Minibinder variants against cytosine deaminase

The target was cytosine deaminase.

Target sequence: MANIHNAYQEALQGYQEGGIPIGSILVDGSGQIIGRGHNQRIQRGSATLHAEISALEDAGRLKASVYRDCTLYTTLSPCSMCTGAILLYKIPRVVVGENINFLGSEDLLRSQGVEVTVVDDEECKELMSKFIRERPEEWNEDIGE

Starting minibinder: MSLKELAKSGQKIPRKYKKELKKADAALEAASKAMHRLWRAAEGDKELENEAVKTMLDLLRQINTVEELIAN

Predicted starting complex, target first:
């Protein structure tokens, strides 16, 4: 479905802003995008607004039952912080653009019953790898290094 | 009324027009991939890199609109 390219569009928008090019969307049980966002560490000076968290913030305050029908699409494997949010709200499905530039907590997600699909998308990989080559220190900061 | 406004309206699109919209979707996707290749080839030319990114973003927005119309 076109939803991974919607997450990629967020990543590309972040890249154009000079930020870390990771994008996410939250899609509800009816197939509607109810939240979207991209990493805001550089743009907003944020320690916590990874793409997944930005998408959850954009969706706003929701009842627990809504999250349980959602799918989260994200361009890069989710880190432990974002995995915690996914597990907290019991989001049942995560679609990951790629896990070559970074492998997060996919095993933890699967162990807790979350369906994780990795698309291995070339555009997501190329965008992220270019950022890492150009700005390795900013990337390392985003992952606690 | 723009295509974006029509897509957001949720109005049903007749099946005969959905075939043409799917062709438009395929053409926009091909153009986006070509811009991605330009972006890669332009590595080091920051002005051209930036213009390729801007063009890819424009194409992705149009793809989103067309796909919303197809779904209606």
């Amino acid at each position: 479905m076109a939803n991974i390219h919607n997450a990629y569009q967020e990543a590309l928008q972040g890249y154009q802003e000079g930020g870390i090019p990771i994008g996410s969307i939250l899609v509800d049980g009816s197939g509607q995008i109810i939240g979207r966002g991209h990493n805001q560490r550089i743009q907003r000076g944020s320690a916590t607004l990874h793409a997944e968290i930005s998408a959850l913030e954009d969706a706003g305050r929701l009842k627990a039952s809504v999250y349980r029908d959602c799918t989260l699409y994200t361009t890069l494997s989710p880190c432990s912080m974002c995995t915690g949010a996914i597990l907290l709200y019991k989001i049942p499905r995560v679609v990951v653009g790629e896990n070559i530039n970074f492998l997060g907590s996919e095993d933890l997600l699967r162990s807790q019953g979350v369906e994780v699909t990795v698309v291995d998308d070339e555009e997501c990989k190329e965008l992220m790898s270019k950022f890492i080559r150009e700005r390795p220190e900013e990337w390392n900061e985003d992952i606690g290094e | 009324m723009s295509l974006k406004e029509l897509a957001k309206s949720g109005q049903k699109i007749p099946r005969k027009y959905k075939k043409e919209l799917k062709k438009a979707d395929a053409a926009l996707e091909a153009a986006s991939k070509a811009m991605h290749r330009l972006w890669r080839a332009a590595e080091g030319d920051k002005e051209l890199e930036n213009e390729a990114v801007k063009t890819m973003l424009d194409l992705l927005r149009q793809i989103n609109t067309v796909e919303e119309l197809i779904a209606n």

Every structure and every effect on binding described here was predicted by computation, not measured.

Round 1 tried E49D, and predicted binding was far weaker. In the starting design, Glu49 on the binder's third helix formed a salt bridge with target Lys130 while lying near the like charge of target Glu134. With aspartate, the binder could not be placed reliably on the target. Aspartate keeps the charge but is one methylene shorter, which suggests that reach mattered here. The starting design remained the incumbent.

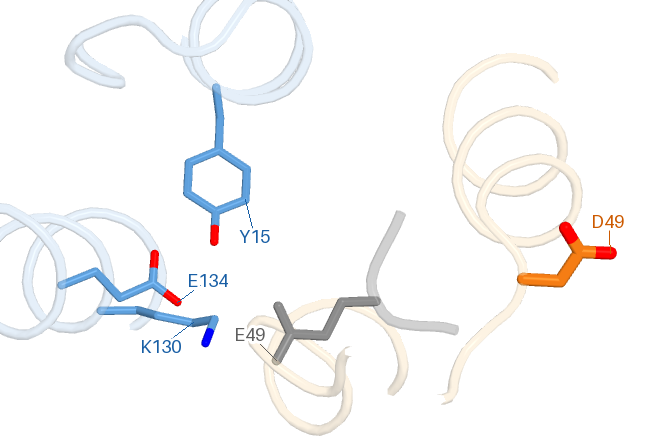
E49D laid onto the earlier pose, with the old side chain in gray, the new one in orange, and target Tyr15, Lys130 and Glu134 in blue. These views use one predicted model apiece and draw its polar contacts as dashes; only those that persist from model to model count as bonds in the text.

W39V, in round 2, also weakened predicted binding greatly. Trp39 on the binder's second helix had rested against target Tyr15, Glu126, Leu127 and Lys130, and the valine variant gave no trustworthy model of the complex. A small, branched side chain probably could not cover this broad patch of ring and aliphatic carbons, and valine is also less suited to a helix.

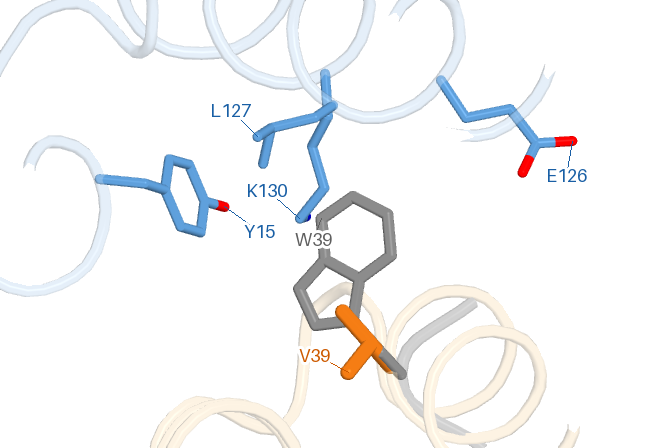
W39V laid onto the earlier pose, with target Tyr15, Glu126, Leu127 and Lys130.

Round 3 returned to binder position 49 with E49R, and predicted binding was again far weaker than the incumbent's. No dependable arrangement emerged from which to read new contacts. The mutation put a positive charge where glutamate had paired with target Lys130, so repulsion is a likely cause. Any attraction to nearby target Glu134 apparently did not compensate.

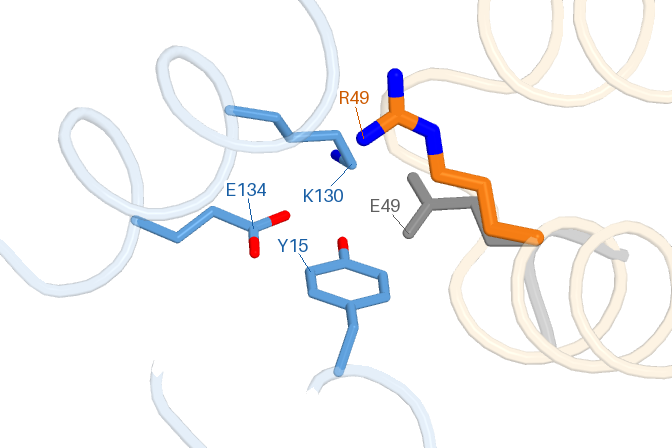
E49R superimposed on the earlier pose, beside target Tyr15, Lys130 and Glu134.

In round 4, R40H gave weaker predicted binding. Arg40 on the binder's second helix had lain against target Glu126 and formed a salt bridge with it, whereas the histidine variant's placement was uncertain. Histidine is shorter and mostly uncharged at neutral pH, so it was probably a poor partner for that carboxylate.

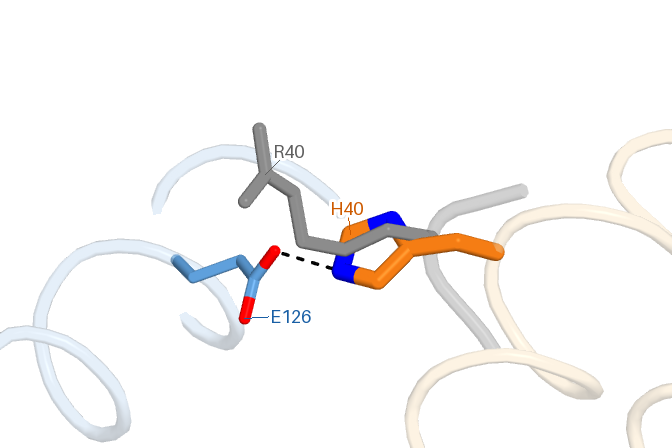
R40H beside target Glu126.

L60S left predicted binding about the same in round 5, and the incumbent stayed. Leu60 on the binder's third helix had touched target Tyr8 and Gln9, while the smaller serine reached only Gln9. The contact with the tyrosine therefore seemed to contribute little in this design.

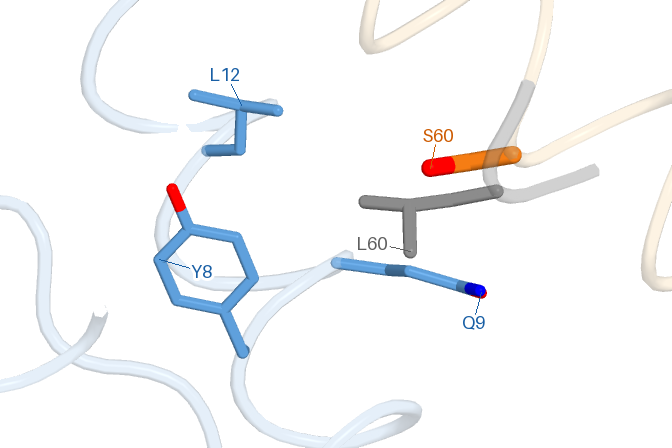
L60S with target Tyr8, Gln9 and Leu12.

Round 6 tried R40K, which strengthened predicted binding and became the incumbent. Like the arginine, binder Lys40 lay against target Glu126 and formed a salt bridge with it. Elsewhere, binder Leu60 gained a contact with target His5. Together with the histidine result, this suggested that position 40 suited a long, positive side chain, but the contacts did not clearly explain an advantage for lysine.

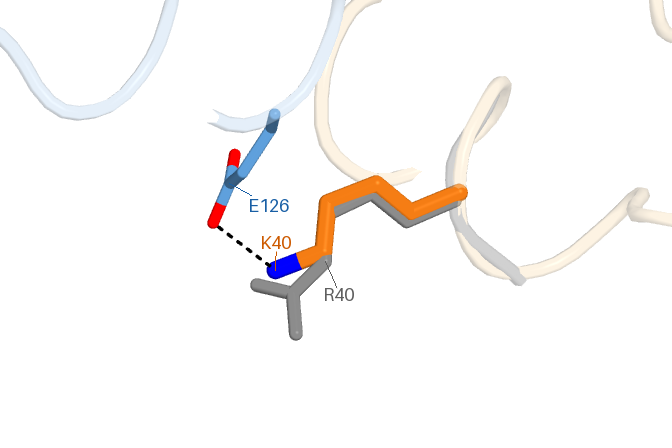
R40K next to target Glu126.

With L57F in round 7, predicted binding became much weaker. Leu57 on the binder's third helix had nestled among target Leu12, Gln13 and Gln16, and the variant could not be docked with confidence. Phenylalanine is hydrophobic too, so the likely problem was shape: its larger, rigid ring may not have fitted against this stretch of target helix.

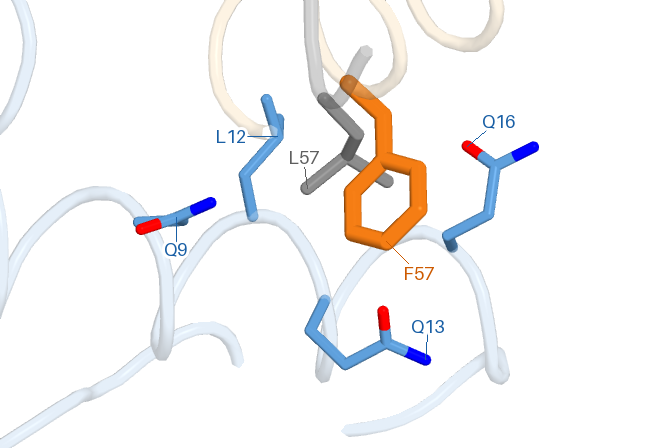
L57F among target Gln9, Leu12, Gln13 and Gln16.

Round 8 introduced E43Q, and predicted binding weakened. Glu43, in the loop between the binder's second and third helices, had formed a salt bridge with target Arg133. Glutamine made no lasting contact with the target. Since the two side chains are nearly the same size, the loss of the negative charge was the most plausible cause.

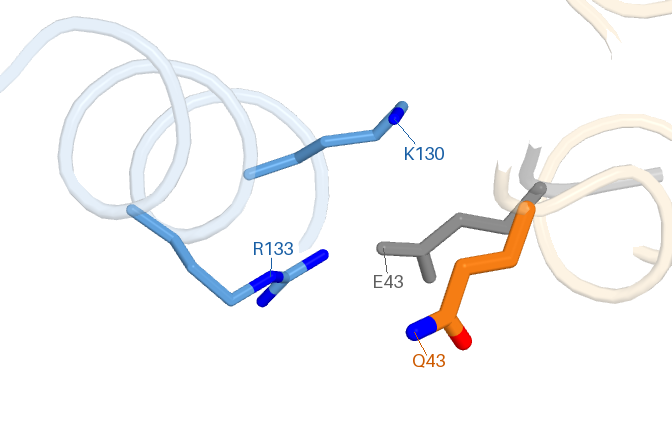
E43Q with target Lys130 and Arg133.

E29D, in round 9, made no appreciable difference to predicted binding and was not kept. Glu29 on the binder's second helix had only grazed target His5, and the shorter aspartate had no consistent partner. Binder Leu60 also lost its contact with that histidine, suggesting that neither interaction carried much weight.

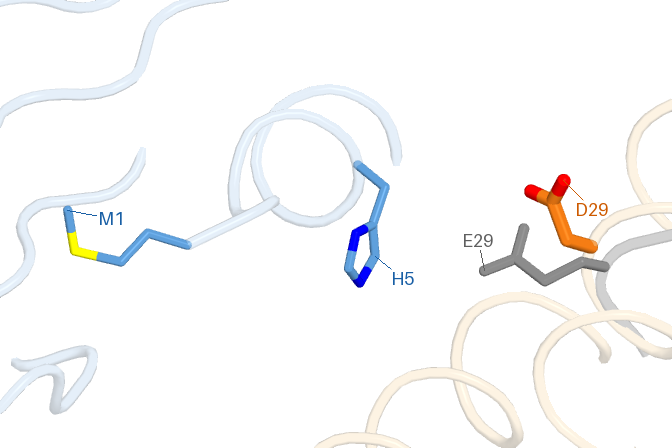
E29D with target Met1 and His5.

After K46I in round 10, predicted binding was likewise about unchanged, and the incumbent kept its lysine. Lys46 on the binder's third helix had formed a salt bridge with target Glu134 but also sat close to the positive charge of target Lys130. Isoleucine did not engage the target in any regular way. Removing an attraction and a repulsion together may have left little net effect.

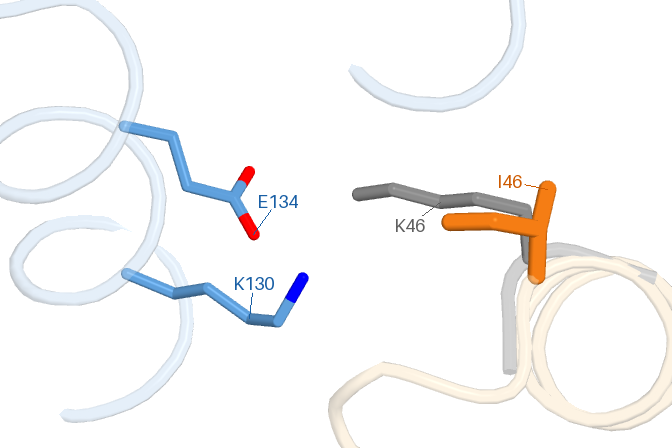
K46I with target Lys130 and Glu134.

Round 11 tested L60Q, with weaker predicted binding as the result. In the incumbent, binder Leu60 lay against target His5, Tyr8 and Gln9. Glutamine hydrogen-bonded to His5 and Gln9 and still leaned on Gln9, but it left Tyr8, and binder Asn64 lost its own hydrogen bond to target Gln9. Serine had given up the tyrosine contact at no evident cost, so the trouble may have been glutamine competing with its neighbor for a polar partner.

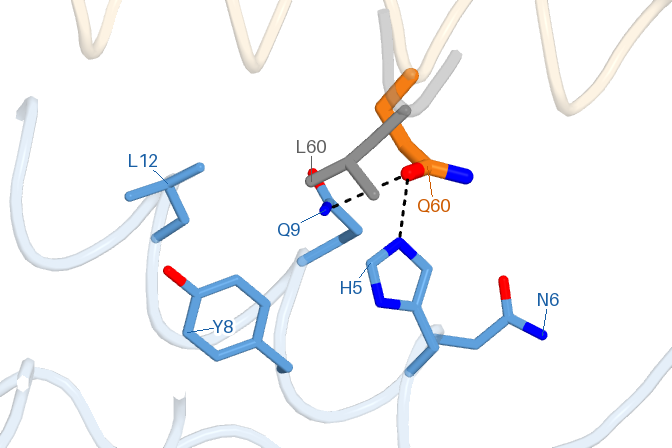
L60Q among target His5, Asn6, Tyr8, Gln9 and Leu12.

In round 12, N64E produced stronger predicted binding, making R40K+N64E the incumbent. Asn64 on the binder's third helix had hydrogen-bonded to target Asn6 and Gln9. Glutamate kept the bond to Gln9, rested against Asn6 and added a salt bridge to Arg36 on a target strand. Its extra length and negative charge probably brought that arginine within reach, outweighing the loss of the contact between binder Leu60 and target His5.

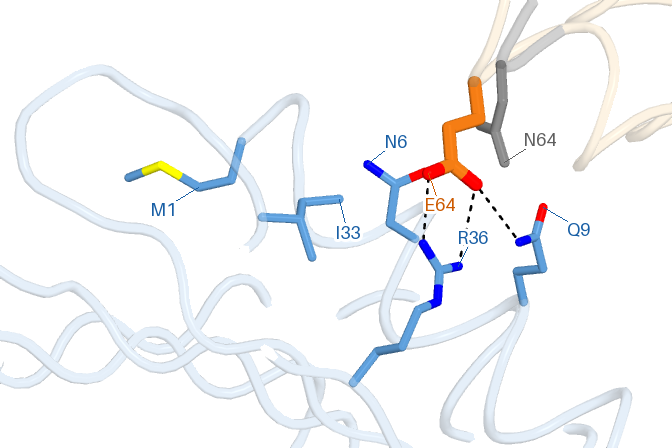
N64E with target Met1, Asn6, Gln9, Ile33 and Arg36.

L57D weakened predicted binding in round 13. Where binder Leu57 had fitted against target Leu12, Gln13 and Gln16, aspartate merely brushed target Gln9, and the binder shifted. Binder His36 and Trp39 both lost contact with target Glu126. His36 instead met target Tyr8 and hydrogen-bonded to target Glu123, while Trp39 picked up target Leu12. A short, charged group is costly to bury, and with the phenylalanine result this pointed to a need for both leucine's shape and its nonpolar character.

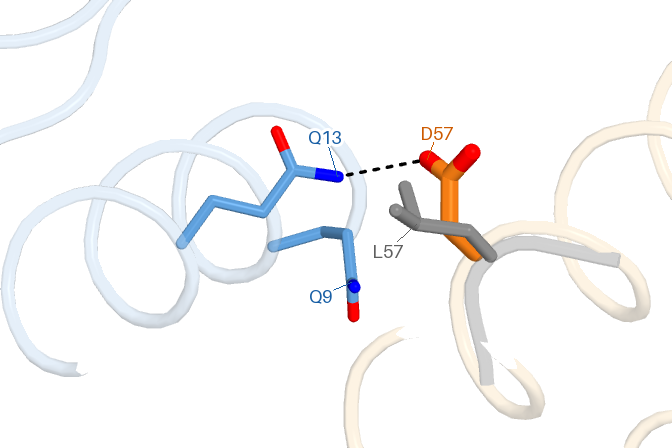
L57D with the old binder laid onto the new pose, showing target Gln9 and Gln13.

Round 14 applied the reversal K40R, and predicted binding stayed about level. Binder Arg40 made the same close contact and salt bridge with target Glu126 as the lysine, which remained in the incumbent. Lysine's advantage in round 6 was thus not evident once binder Glu64 was present, so the charge seemed a firmer lesson than the choice between these two residues.

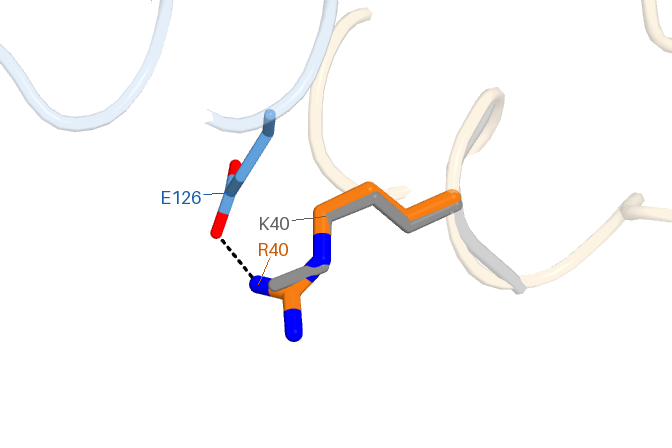
K40R beside target Glu126.

M56K, in round 15, made predicted binding far stronger, and the incumbent became R40K+M56K+N64E. Met56 on the binder's third helix had lain against target Leu12. Lysine preserved that contact and added a salt bridge to target Glu123, although binder His36 gave up a hydrogen bond to target Tyr8 and its packing against target Glu126. Lysine probably suited the site because its carbon chain could stand in for methionine while its charged tip reached the acid beyond.

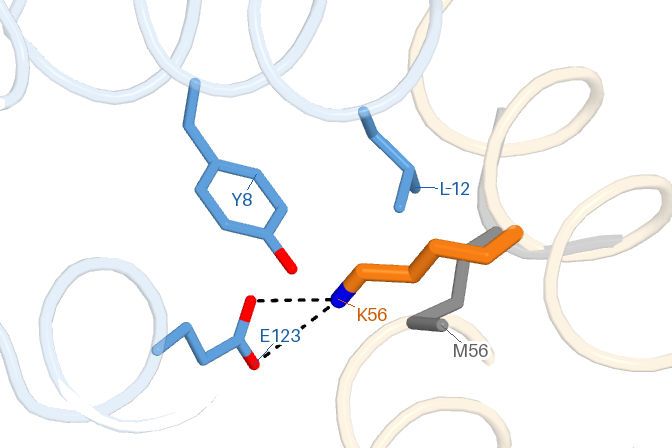
M56K with target Tyr8, Leu12 and Glu123.

Round 16 tried W39F, which left predicted binding essentially unchanged and was not carried forward. Binder Phe39 still covered target Tyr15, Leu127 and Lys130, but no longer target Glu126, and binder Glu64 lost its hydrogen bond to target Gln9. Set against the earlier valine result, this suggested that a broad aromatic face was the important feature and that tryptophan's additional bulk was dispensable.

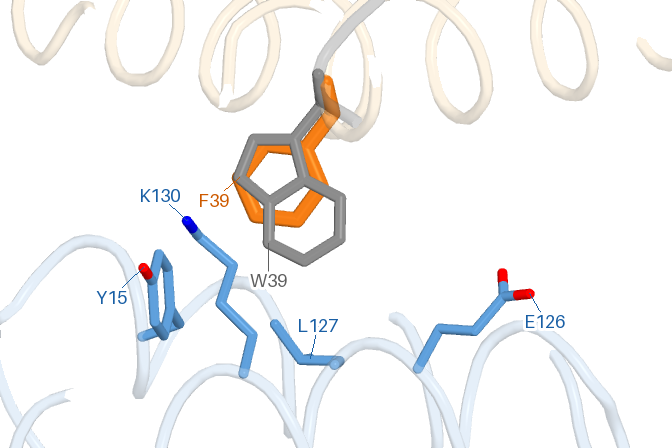
W39F against target Tyr15, Glu126, Leu127 and Lys130.

With K56H in round 17, predicted binding was much weaker. Binder His56 kept the contact with target Leu12 and both touched and hydrogen-bonded to target Tyr8, but the salt bridge to target Glu123 was gone. Binder Trp39 exchanged target Glu126 for Leu12, and binder Lys46 lost its bridge to target Glu134 along with its proximity to target Lys130. Target Gln9 gained a contact with binder Arg61 and a backbone hydrogen bond with binder Leu60. The new contacts apparently could not replace the lost charge pairing, and the rigid ring may have unsettled the wider fit.

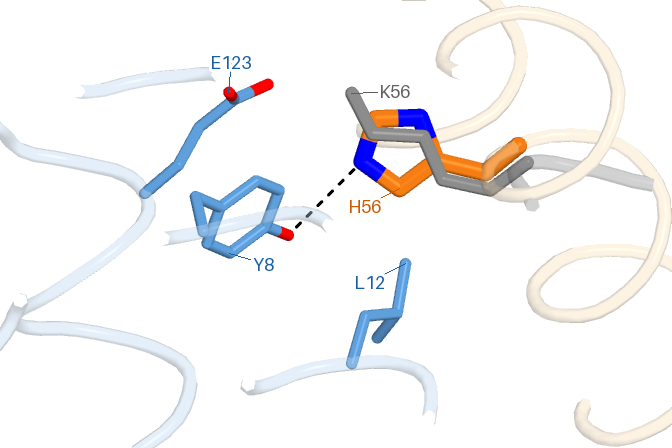
K56H with target Tyr8, Leu12 and Glu123.

In round 18, K54A had little effect on predicted binding, and the incumbent stood. Lys54 on the binder's third helix had only skimmed target Gln16, and alanine did the same. Losing both length and charge without consequence suggested a position at the margin of the interface.

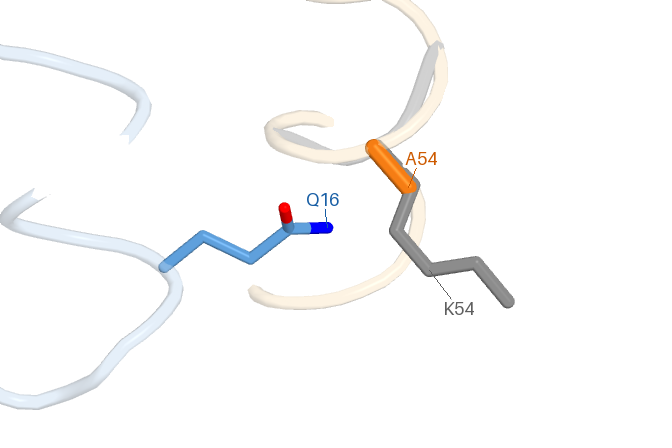
K54A near target Gln16.

The best design overall was R40K+M56K+N64E. Its predicted binding was far stronger than the starting design's, and its interface was modelled with confidence.

Final sequence: MSLKELAKSGQKIPRKYKKELKKADAALEAASKAMHRLWKAAEGDKELENEAVKTKLDLLRQIETVEELIAN

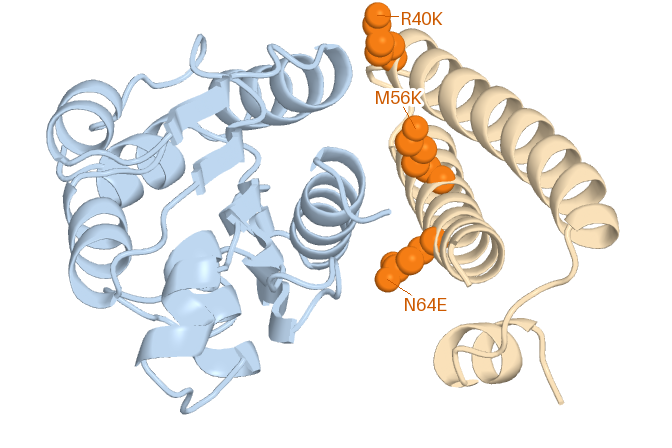
The whole final complex, with the target in pale blue, the binder in pale orange and the side chains that differ from the start as orange spheres.

Against this target, the predictions favored a closely fitted nonpolar center. Binder position 39 needed an aromatic side chain, tryptophan or phenylalanine, over target Tyr15, Leu127 and Lys130. Binder position 57 did best with leucine against target Leu12, Gln13 and Gln16. Binder His36, Val53 and Arg61 also contacted the target in the final model, but they were never mutated, so their importance was not established.

Around that center, the predictions favored complementary charges on side chains long enough to reach their partners. The largest gain came from binder Lys56, which lay along target Leu12 and paired with target Glu123. Lysine or arginine at binder position 40 suited target Glu126, and glutamates at binder positions 43, 49 and 64 suited target Arg133, Lys130 and Arg36, respectively. Binder positions 29, 46 and 54 tolerated the mutations tried, and position 60 accepted serine as well as leucine.

The binder changes that the predictions disfavored were a small, branched residue at 39, a bulky ring or short acid at 57, a shortened or reversed charge at 49, and histidine at 40 or 56. Glutamine fared poorly at both 43 and 60, and at 60 it did so despite forming new hydrogen bonds to the target.